How does a small protein hold a surface crowded with negative charge, yet broken by greasy methionine and leucine side chains? That is the problem posed by this largely helical site on a rubrerythrin diiron-binding domain-containing protein from Magnetococcaceae.

Target sequence: MNTVTAILKQALAHEAKGTAIYEKAAEITTHDDSRMLFLELAQMEDGHATQLIEQAAKSFKDINAAELKKFVDEEEGKPAPEAIVAEMADGEMRDVLNAALRFEKEAIDHYNNLLGAVESDDLKRLCQTLLKEEQGHVKQIERTLMSLDMPDEERPDL

Starting minibinder, 90 residues: MSYRQRAKAIGRLVFPRLKEAGAELLGSPEGREQYYRIRAVYLRFFEARVAGASLEELVEIVREFAELYARYVDPEGAEELLRRVEEIVA

Here is the predicted structure of the unmutated complex.
Amino acid sequence: MNTVTAILKQALAHEAKGTAIYEKAAEITTHDDSRMLFLELAQMEDGHATQLIEQAAKSFKDINAAELKKFVDEEEGKPAPEAIVAEMADGEMRDVLNAALRFEKEAIDHYNNLLGAVESDDLKRLCQTLLKEEQGHVKQIERTLMSLDMPDEERPDL
Amino acid sequence: MSYRQRAKAIGRLVFPRLKEAGAELLGSPEGREQYYRIRAVYLRFFEARVAGASLEELVEIVREFAELYARYVDPEGAEELLRRVEEIVA
Repeated sequence: MNTVTAILKQALAHEAKGTAIYEKAAEITTHDDSRMLFLELAQMEDGHATQLIEQAAKSFKDINAAELKKFVDEEEGKPAPEAIVAEMADGEMRDVLNAALRFEKEAIDHYNNLLGAVESDDLKRLCQTLLKEEQGHVKQIERTLMSLDMPDEERPDL
Repeated sequence: MSYRQRAKAIGRLVFPRLKEAGAELLGSPEGREQYYRIRAVYLRFFEARVAGASLEELVEIVREFAELYARYVDPEGAEELLRRVEEIVA
């Protein structure tokens, strides 16, 4: 397995865990609006995984998109990490979003460290792309947390 | 594919159509009522999946979803949904 594929699998496993976290939150919560939000976030995480595979297949040689998709599906079948599930409590939106936020920030730290360690320009660009994607996940979660402070009349329907 | 994989794949086909229904219908009082009818069927699907309902039972709920989606949103999209669901459970 080449270095590009190894980095991609780490990124895709992280995306798959994010999907599993939100799907578990949707199972735990007793509120229909919360369930809809968590399922939307799960779908966004899975969509990012698919898009990453497609982008990587265009940018690098010897990327087997079908095998990476199968890998993502297998990883999404795994249980959400127990420590994260414990932080989600009863599936309340703030608890779930704060747990997800910490999970995404761990990936940012990982890609920052990896970016400092890789030497090839291609690997640096991959790490920068992955870092930008995880920063986007953090911003999405932060925006969602901010929306919880809006009056109910101003909140979007779910 | 395992039961869990199939039930999850079905849900991933249905949920985007629920979001499309929201985008289409939530702009008027009549559309809001129609959207929440469709959403209620989706939530029944989700609860049935969590409860371990058979794939046959899940597909029956998806047919109810597709009927409402066809009526209020996109009949061609409803037909495509059912075709893809049948492929998953085949």

All structures and outcomes here are computed predictions, untested by experiment.

Two binder helices face the site, with contacts running from Lys8 to Lys19 on the first and from Arg32 to Val50 on the second. Every swap is in the binder. Each candidate is made from, and compared with, the best design so far, and its swaps carry forward only if it does better.

Q: What's the likely effect of tyrosine 35 to threonine with arginine 39 to alanine?

A: Likely a large loss in binding. Both original second-helix residues hydrogen-bond to the backbone of target Leu158, and Arg39 also pairs with target Asp33 and rests against Met36. The shorter replacements probably cannot reach these partners, though no reliable complex emerges to show it.

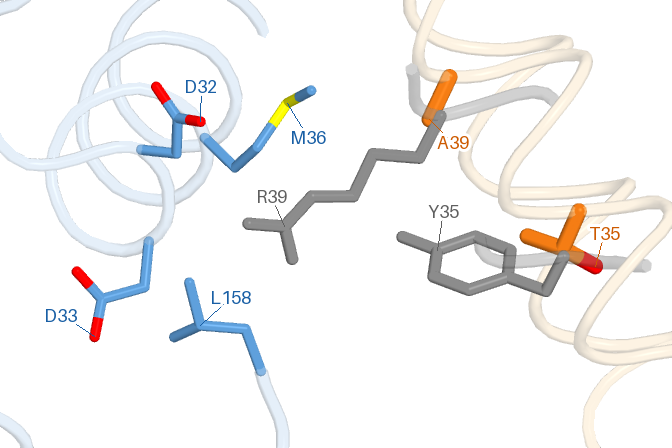
Arginine 39 to alanine and tyrosine 35 to threonine, with old side chains gray, new ones orange, and target Asp33, Met36 and Leu158 blue. Each close-up shows one of several predicted models, with close polar atoms joined by dashes; the text counts only contacts that most of the models share.

Q: Is the candidate with proline 16 to leucine and arginine 39 to tyrosine predicted to bind more strongly?

A: No, it appears to bind far more weakly. Tyr39 still lies against target Met36, but the neutral ring gives up the Asp33 salt bridge and the Leu158 hydrogen bond. On the first helix, Leu16 only grazes target Gln43, where proline sat snugly.

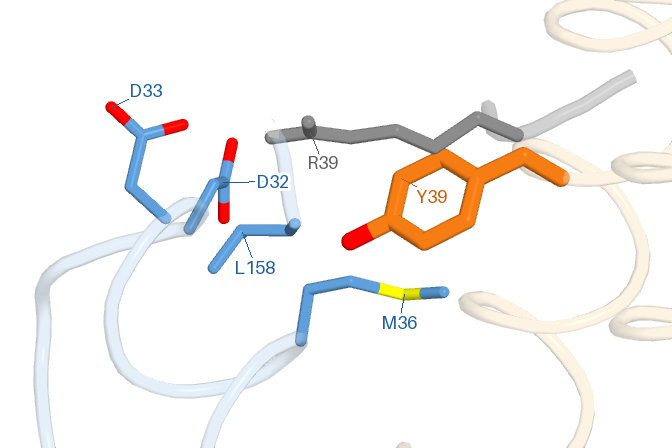
Arginine 39 to tyrosine, beside target Asp33, Met36 and Leu158.

Q: Is arginine 12 to leucine with leucine 18 to glutamate expected to increase affinity?

A: No; a large decrease is expected. Arg12 bridges target Glu23, Asp46 and Glu76, while Leu18 covers target Met36. The candidate's placement is uncertain, but grease among acids and a charge beside methionine both look mismatched.

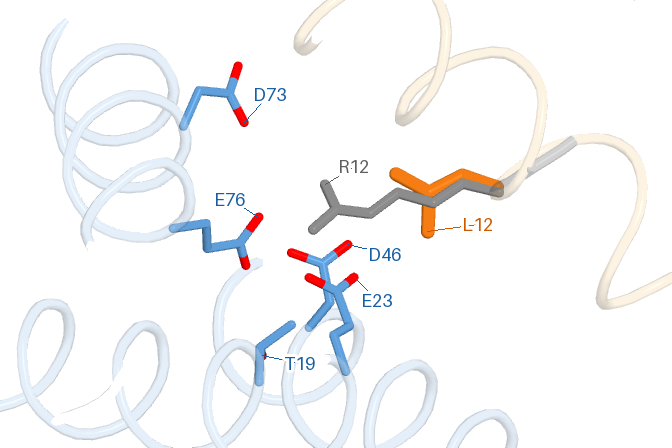
Arginine 12 to leucine, overlaid on the earlier pose near target Glu23, Asp46 and Glu76.

Q: Would lysine 8 to isoleucine with arginine 49 to tryptophan hurt the binder's grip?

A: Yes, predicted binding weakens greatly. Lys8 pairs with target Glu23 and hydrogen-bonds to the Glu76 backbone, whereas Arg49 merely brushes target Glu27. Lost positive charge or added bulk may be responsible; without a dependable structure, the cause stays open.

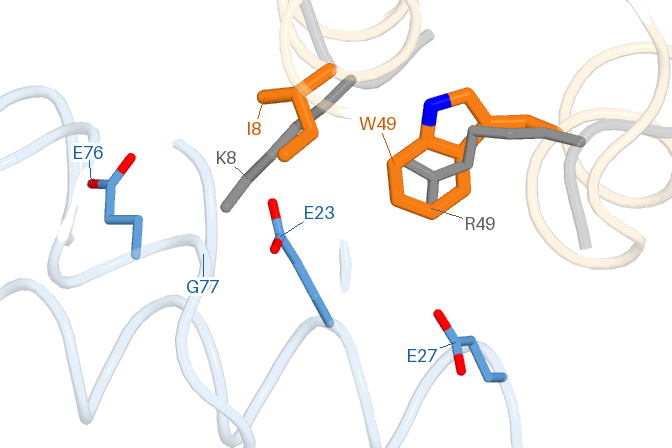
Lysine 8 to isoleucine and arginine 49 to tryptophan, overlaid on the earlier pose near target Glu23, Glu27 and Glu76.

Q: What do phenylalanine 15 to tyrosine and arginine 39 to lysine mean for target engagement?

A: Much weaker engagement is predicted. Phe15 nestles among target Met36, Leu39, Glu40 and Gln43, where an extra hydroxyl may fit poorly. Lysine keeps the charge at 39 but lacks arginine's broad hydrogen-bonding head. Neither explanation can be checked, as the candidate finds no convincing position.

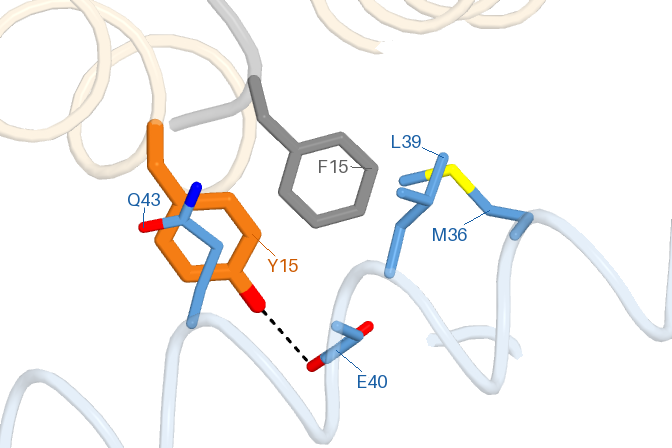
Phenylalanine 15 to tyrosine, among target Met36, Leu39, Glu40 and Gln43.

Q: Does tyrosine 35 to isoleucine with phenylalanine 46 to lysine enhance binding?

A: No, it sharply reduces modelled binding. Phe46 spreads over target Ala26, Glu27, Arg35 and Leu39, a patch that plausibly suits a flat ring better than a flexible cation. Isoleucine also lacks the hydroxyl that Tyr35 offers target Leu158. The new arrangement is unresolved.

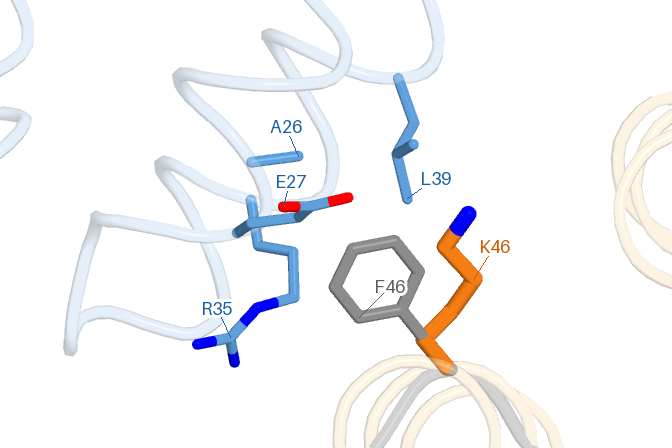
Phenylalanine 46 to lysine, overlaid on the earlier pose near target Ala26, Glu27, Arg35 and Leu39.

Q: What's the likely effect of leucine 26 to tryptophan with glutamate 47 to arginine?

A: Likely no real change in predicted binding. Glu47 sits near target Asp32, and Arg47 sits near target Arg35, so reversing the charge seems to trade one repulsion for another. Trp26 makes no lasting contact.

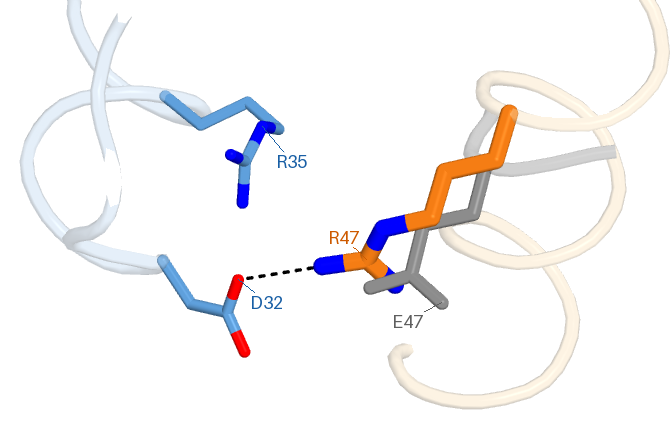
Glutamate 47 to arginine, near target Asp32 and Arg35.

Q: Is the candidate with tyrosine 35 to phenylalanine and arginine 39 to lysine predicted to bind more strongly?

A: No, it appears to bind far more weakly. Both hydrogen bonds to target Leu158 vanish, as does the Asp33 salt bridge, and Lys39 only skims target Met36. Keeping a ring and a positive charge is apparently not enough.

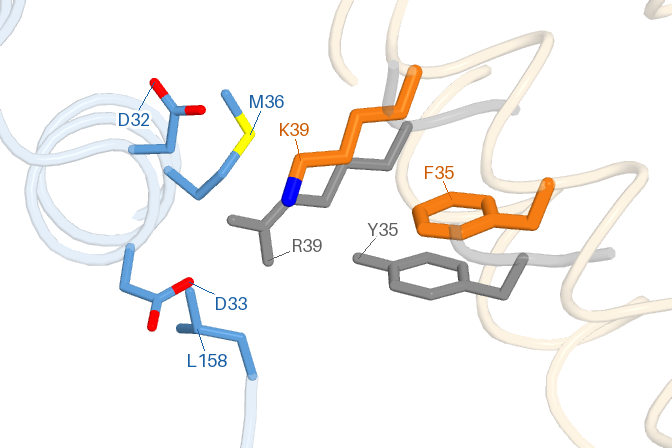
Arginine 39 to lysine and tyrosine 35 to phenylalanine, with target Asp33, Met36 and Leu158.

Q: Is arginine 4 to tyrosine with leucine 26 to phenylalanine expected to increase affinity?

A: No; a decrease is expected. Neither first-helix ring finds much to cover: Tyr4 grazes target Glu27 and Gly77, and Phe26 has no stable partner. Meanwhile, binder Arg32 loses its salt bridge to target Asp157, and binder Tyr35 its hydrogen bond.

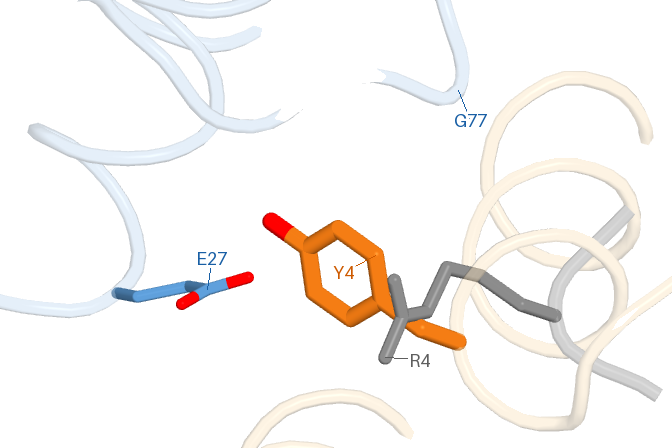
Arginine 4 to tyrosine, near target Glu27 and Gly77.

Q: Would proline 16 to arginine with lysine 19 to arginine hurt the binder's grip?

A: Yes, it would weaken predicted binding. Arg19 keeps the salt bridge to target Glu40, but Arg16 hardly reaches target Gln43, so the added charge finds no acid. Binder Tyr35 and Arg39 also lose their hydrogen bonds to target Leu158.

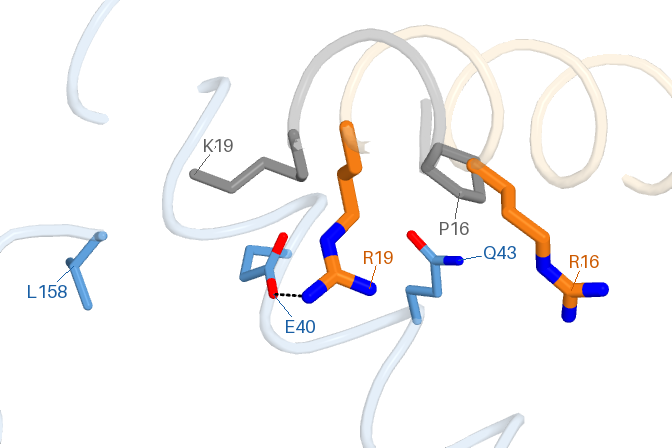
Lysine 19 to arginine and proline 16 to arginine, with target Glu40, Gln43 and Leu158.

Q: What do leucine 26 to glutamate and arginine 39 to tryptophan mean for target engagement?

A: Far weaker engagement is predicted. Tryptophan cannot replace the salt bridge to target Asp33, and Glu26 may repel target Asp157, which leucine lightly touched. Both are inferences from the old contacts, since the new complex is poorly defined.

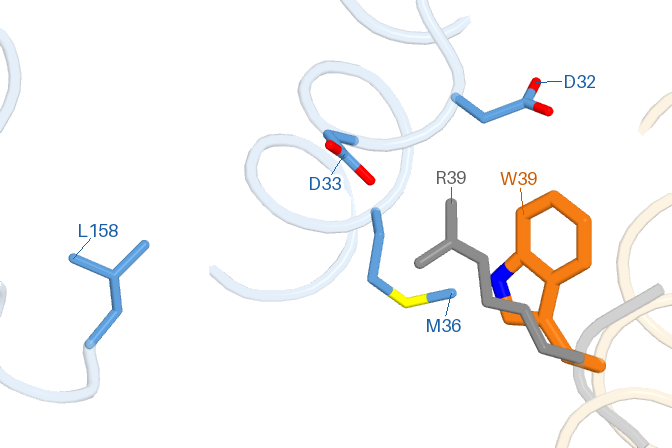
Arginine 39 to tryptophan, beside target Asp33, Met36 and Leu158.

Q: Does lysine 8 to valine with leucine 43 to phenylalanine enhance binding?

A: No, it greatly reduces computed binding. Val8 drops the links to target Glu23 and Glu76, and the binder shifts. Where Leu43 met target Asp32, Phe43 meets target Arg143, Met146, Met150 and Pro156. This fresh packing apparently fails to repay what is lost.

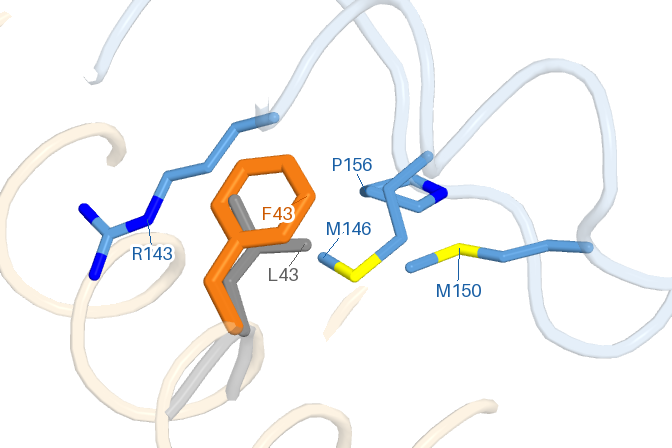
Leucine 43 to phenylalanine, with the old binder overlaid on the new pose near target Arg143, Met146, Met150 and Pro156.

Q: What's the likely effect of lysine 8 to leucine with arginine 49 to lysine?

A: Likely a gain in predicted binding, and this becomes the best design so far. The swapped residues do not explain it: Leu8 gives up lysine's polar bonds, and Lys49 has no steady partner. New hydrogen bonds elsewhere may help, from binder Arg4 and Arg12 to the target backbone at Gly77 and Glu76, and from binder Lys19 to target Gln43.

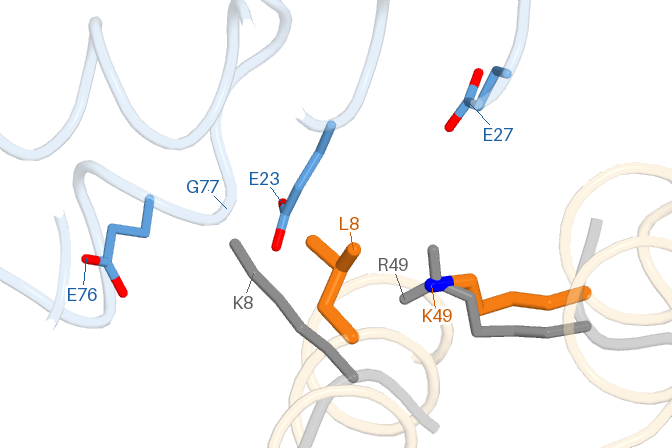
Lysine 8 to leucine and arginine 49 to lysine, with target Glu23, Glu27, Glu76 and Gly77.

Q: Is the candidate with arginine 12 to tyrosine and arginine 39 to histidine predicted to bind more strongly?

A: No, it appears to bind far more weakly. In the best design so far, Arg12 pairs with target Glu23 and Glu76, and Arg39 with target Asp33. Largely neutral rings presumably remove these anchors from both helices, and no trustworthy pose remains.

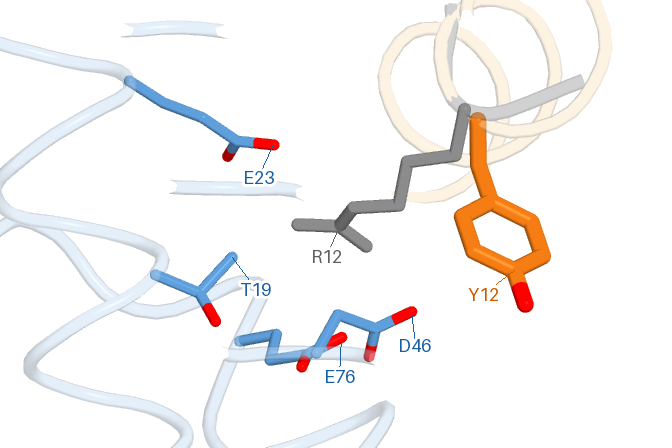
Arginine 12 to tyrosine, overlaid on the earlier pose near target Glu23, Asp46 and Glu76.

Q: Is leucine 18 to lysine with tyrosine 42 to phenylalanine expected to increase affinity?

A: No; a large decrease is expected. Leu18 borders target Met36, and Tyr42 covers target Met36 and Leu39. A charge beside this greasy patch may be costly, or the missing hydroxyl may matter; the complex is too uncertain to tell.

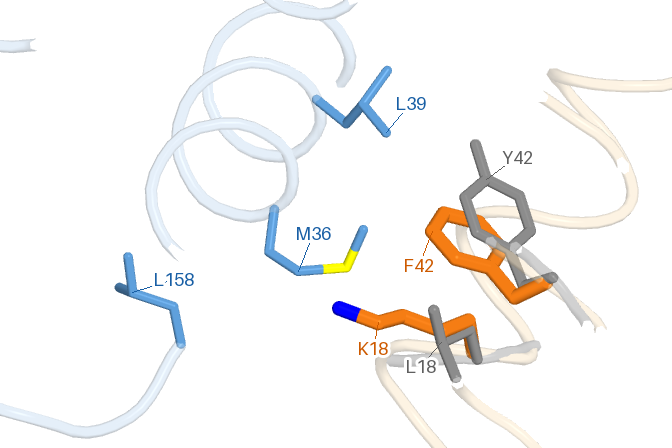
Tyrosine 42 to phenylalanine and leucine 18 to lysine, overlaid on the earlier pose near target Met36, Leu39 and Leu158.

Q: Would lysine 19 to arginine with tyrosine 35 to histidine hurt the binder's grip?

A: Yes, modelled binding weakens. Arg19 retains the salt bridge to target Glu40 and reaches Leu158, but forfeits lysine's hydrogen bond to Gln43, a possible cause. His35 only brushes target Leu158, though tyrosine has no steady contact in the best design so far.

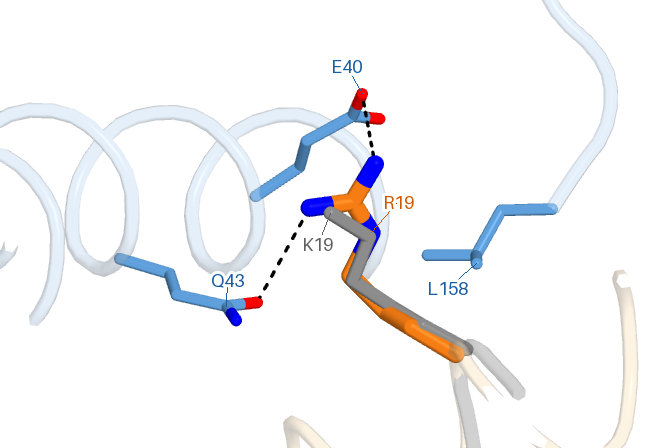
Lysine 19 to arginine, near target Glu40, Gln43 and Leu158.

Q: What do leucine 8 to lysine and leucine 43 to phenylalanine mean for target engagement?

A: Stronger engagement is predicted, and both swaps are kept. Lys8 replaces leucine's glancing contacts with salt bridges to target Asp73 and Glu76. Phe43 covers target Asp32 and Met36, as leucine did, and adds Arg35 and Leu39. Either swap could contribute. The same ring fared badly alongside binder Val8 and Arg49, so context seems to matter.

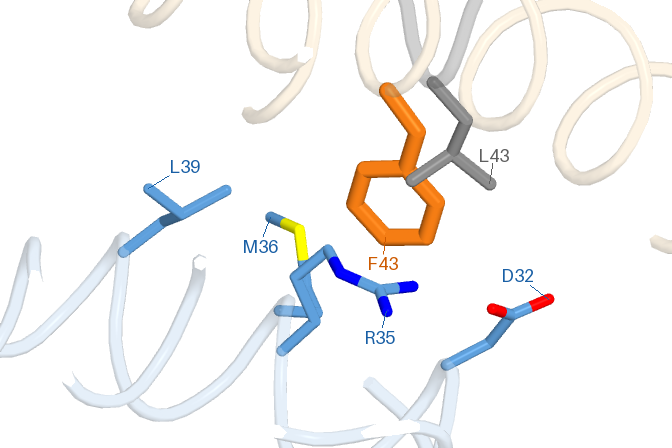
Leucine 43 to phenylalanine, against target Asp32, Arg35, Met36 and Leu39.

This candidate is the best overall, with a confidently modelled interface and far better predicted binding than the start. Its net swaps are leucine 43 to phenylalanine and arginine 49 to lysine.

Final sequence: MSYRQRAKAIGRLVFPRLKEAGAELLGSPEGREQYYRIRAVYFRFFEAKVAGASLEELVEIVREFAELYARYVDPEGAEELLRRVEEIVA

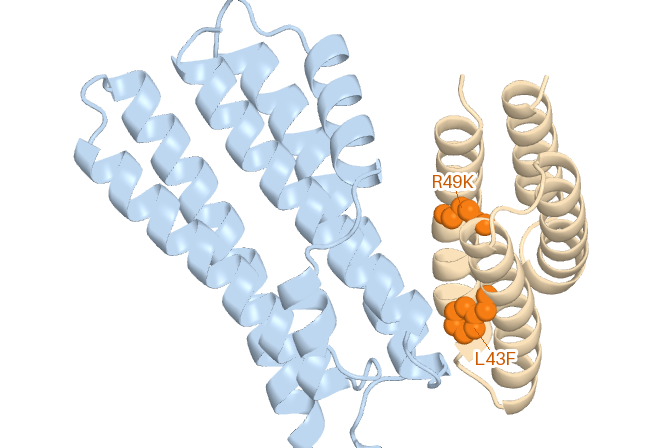
The final complex, with the target pale blue, the binder pale orange, and the side chains that differ from the start as orange spheres.

The predictions favor a nonpolar center flanked by well-placed positive charges. Binder Phe15, Leu18, Tyr42, Phe43 and Phe46 cover the patch around target Met36 and Leu39. Binder Arg12 meets the acidic cluster around target Glu76, joined by Lys8, although leucine can also serve at 8. On the second helix, Arg39 links target Asp33 to the Leu158 backbone, while Arg32 and Tyr35 hold the target's tail at Asp157 and Leu158.

Because the swaps come in pairs, single-residue lessons remain inferences. Still, the predictions favor keeping binder Arg12, Tyr35 and Arg39, since every candidate replacing one does worse, even with a close chemical relative. They also argue against charges at binder positions 18 and 46, and show no reward for bulky rings at the peripheral positions 4 and 26.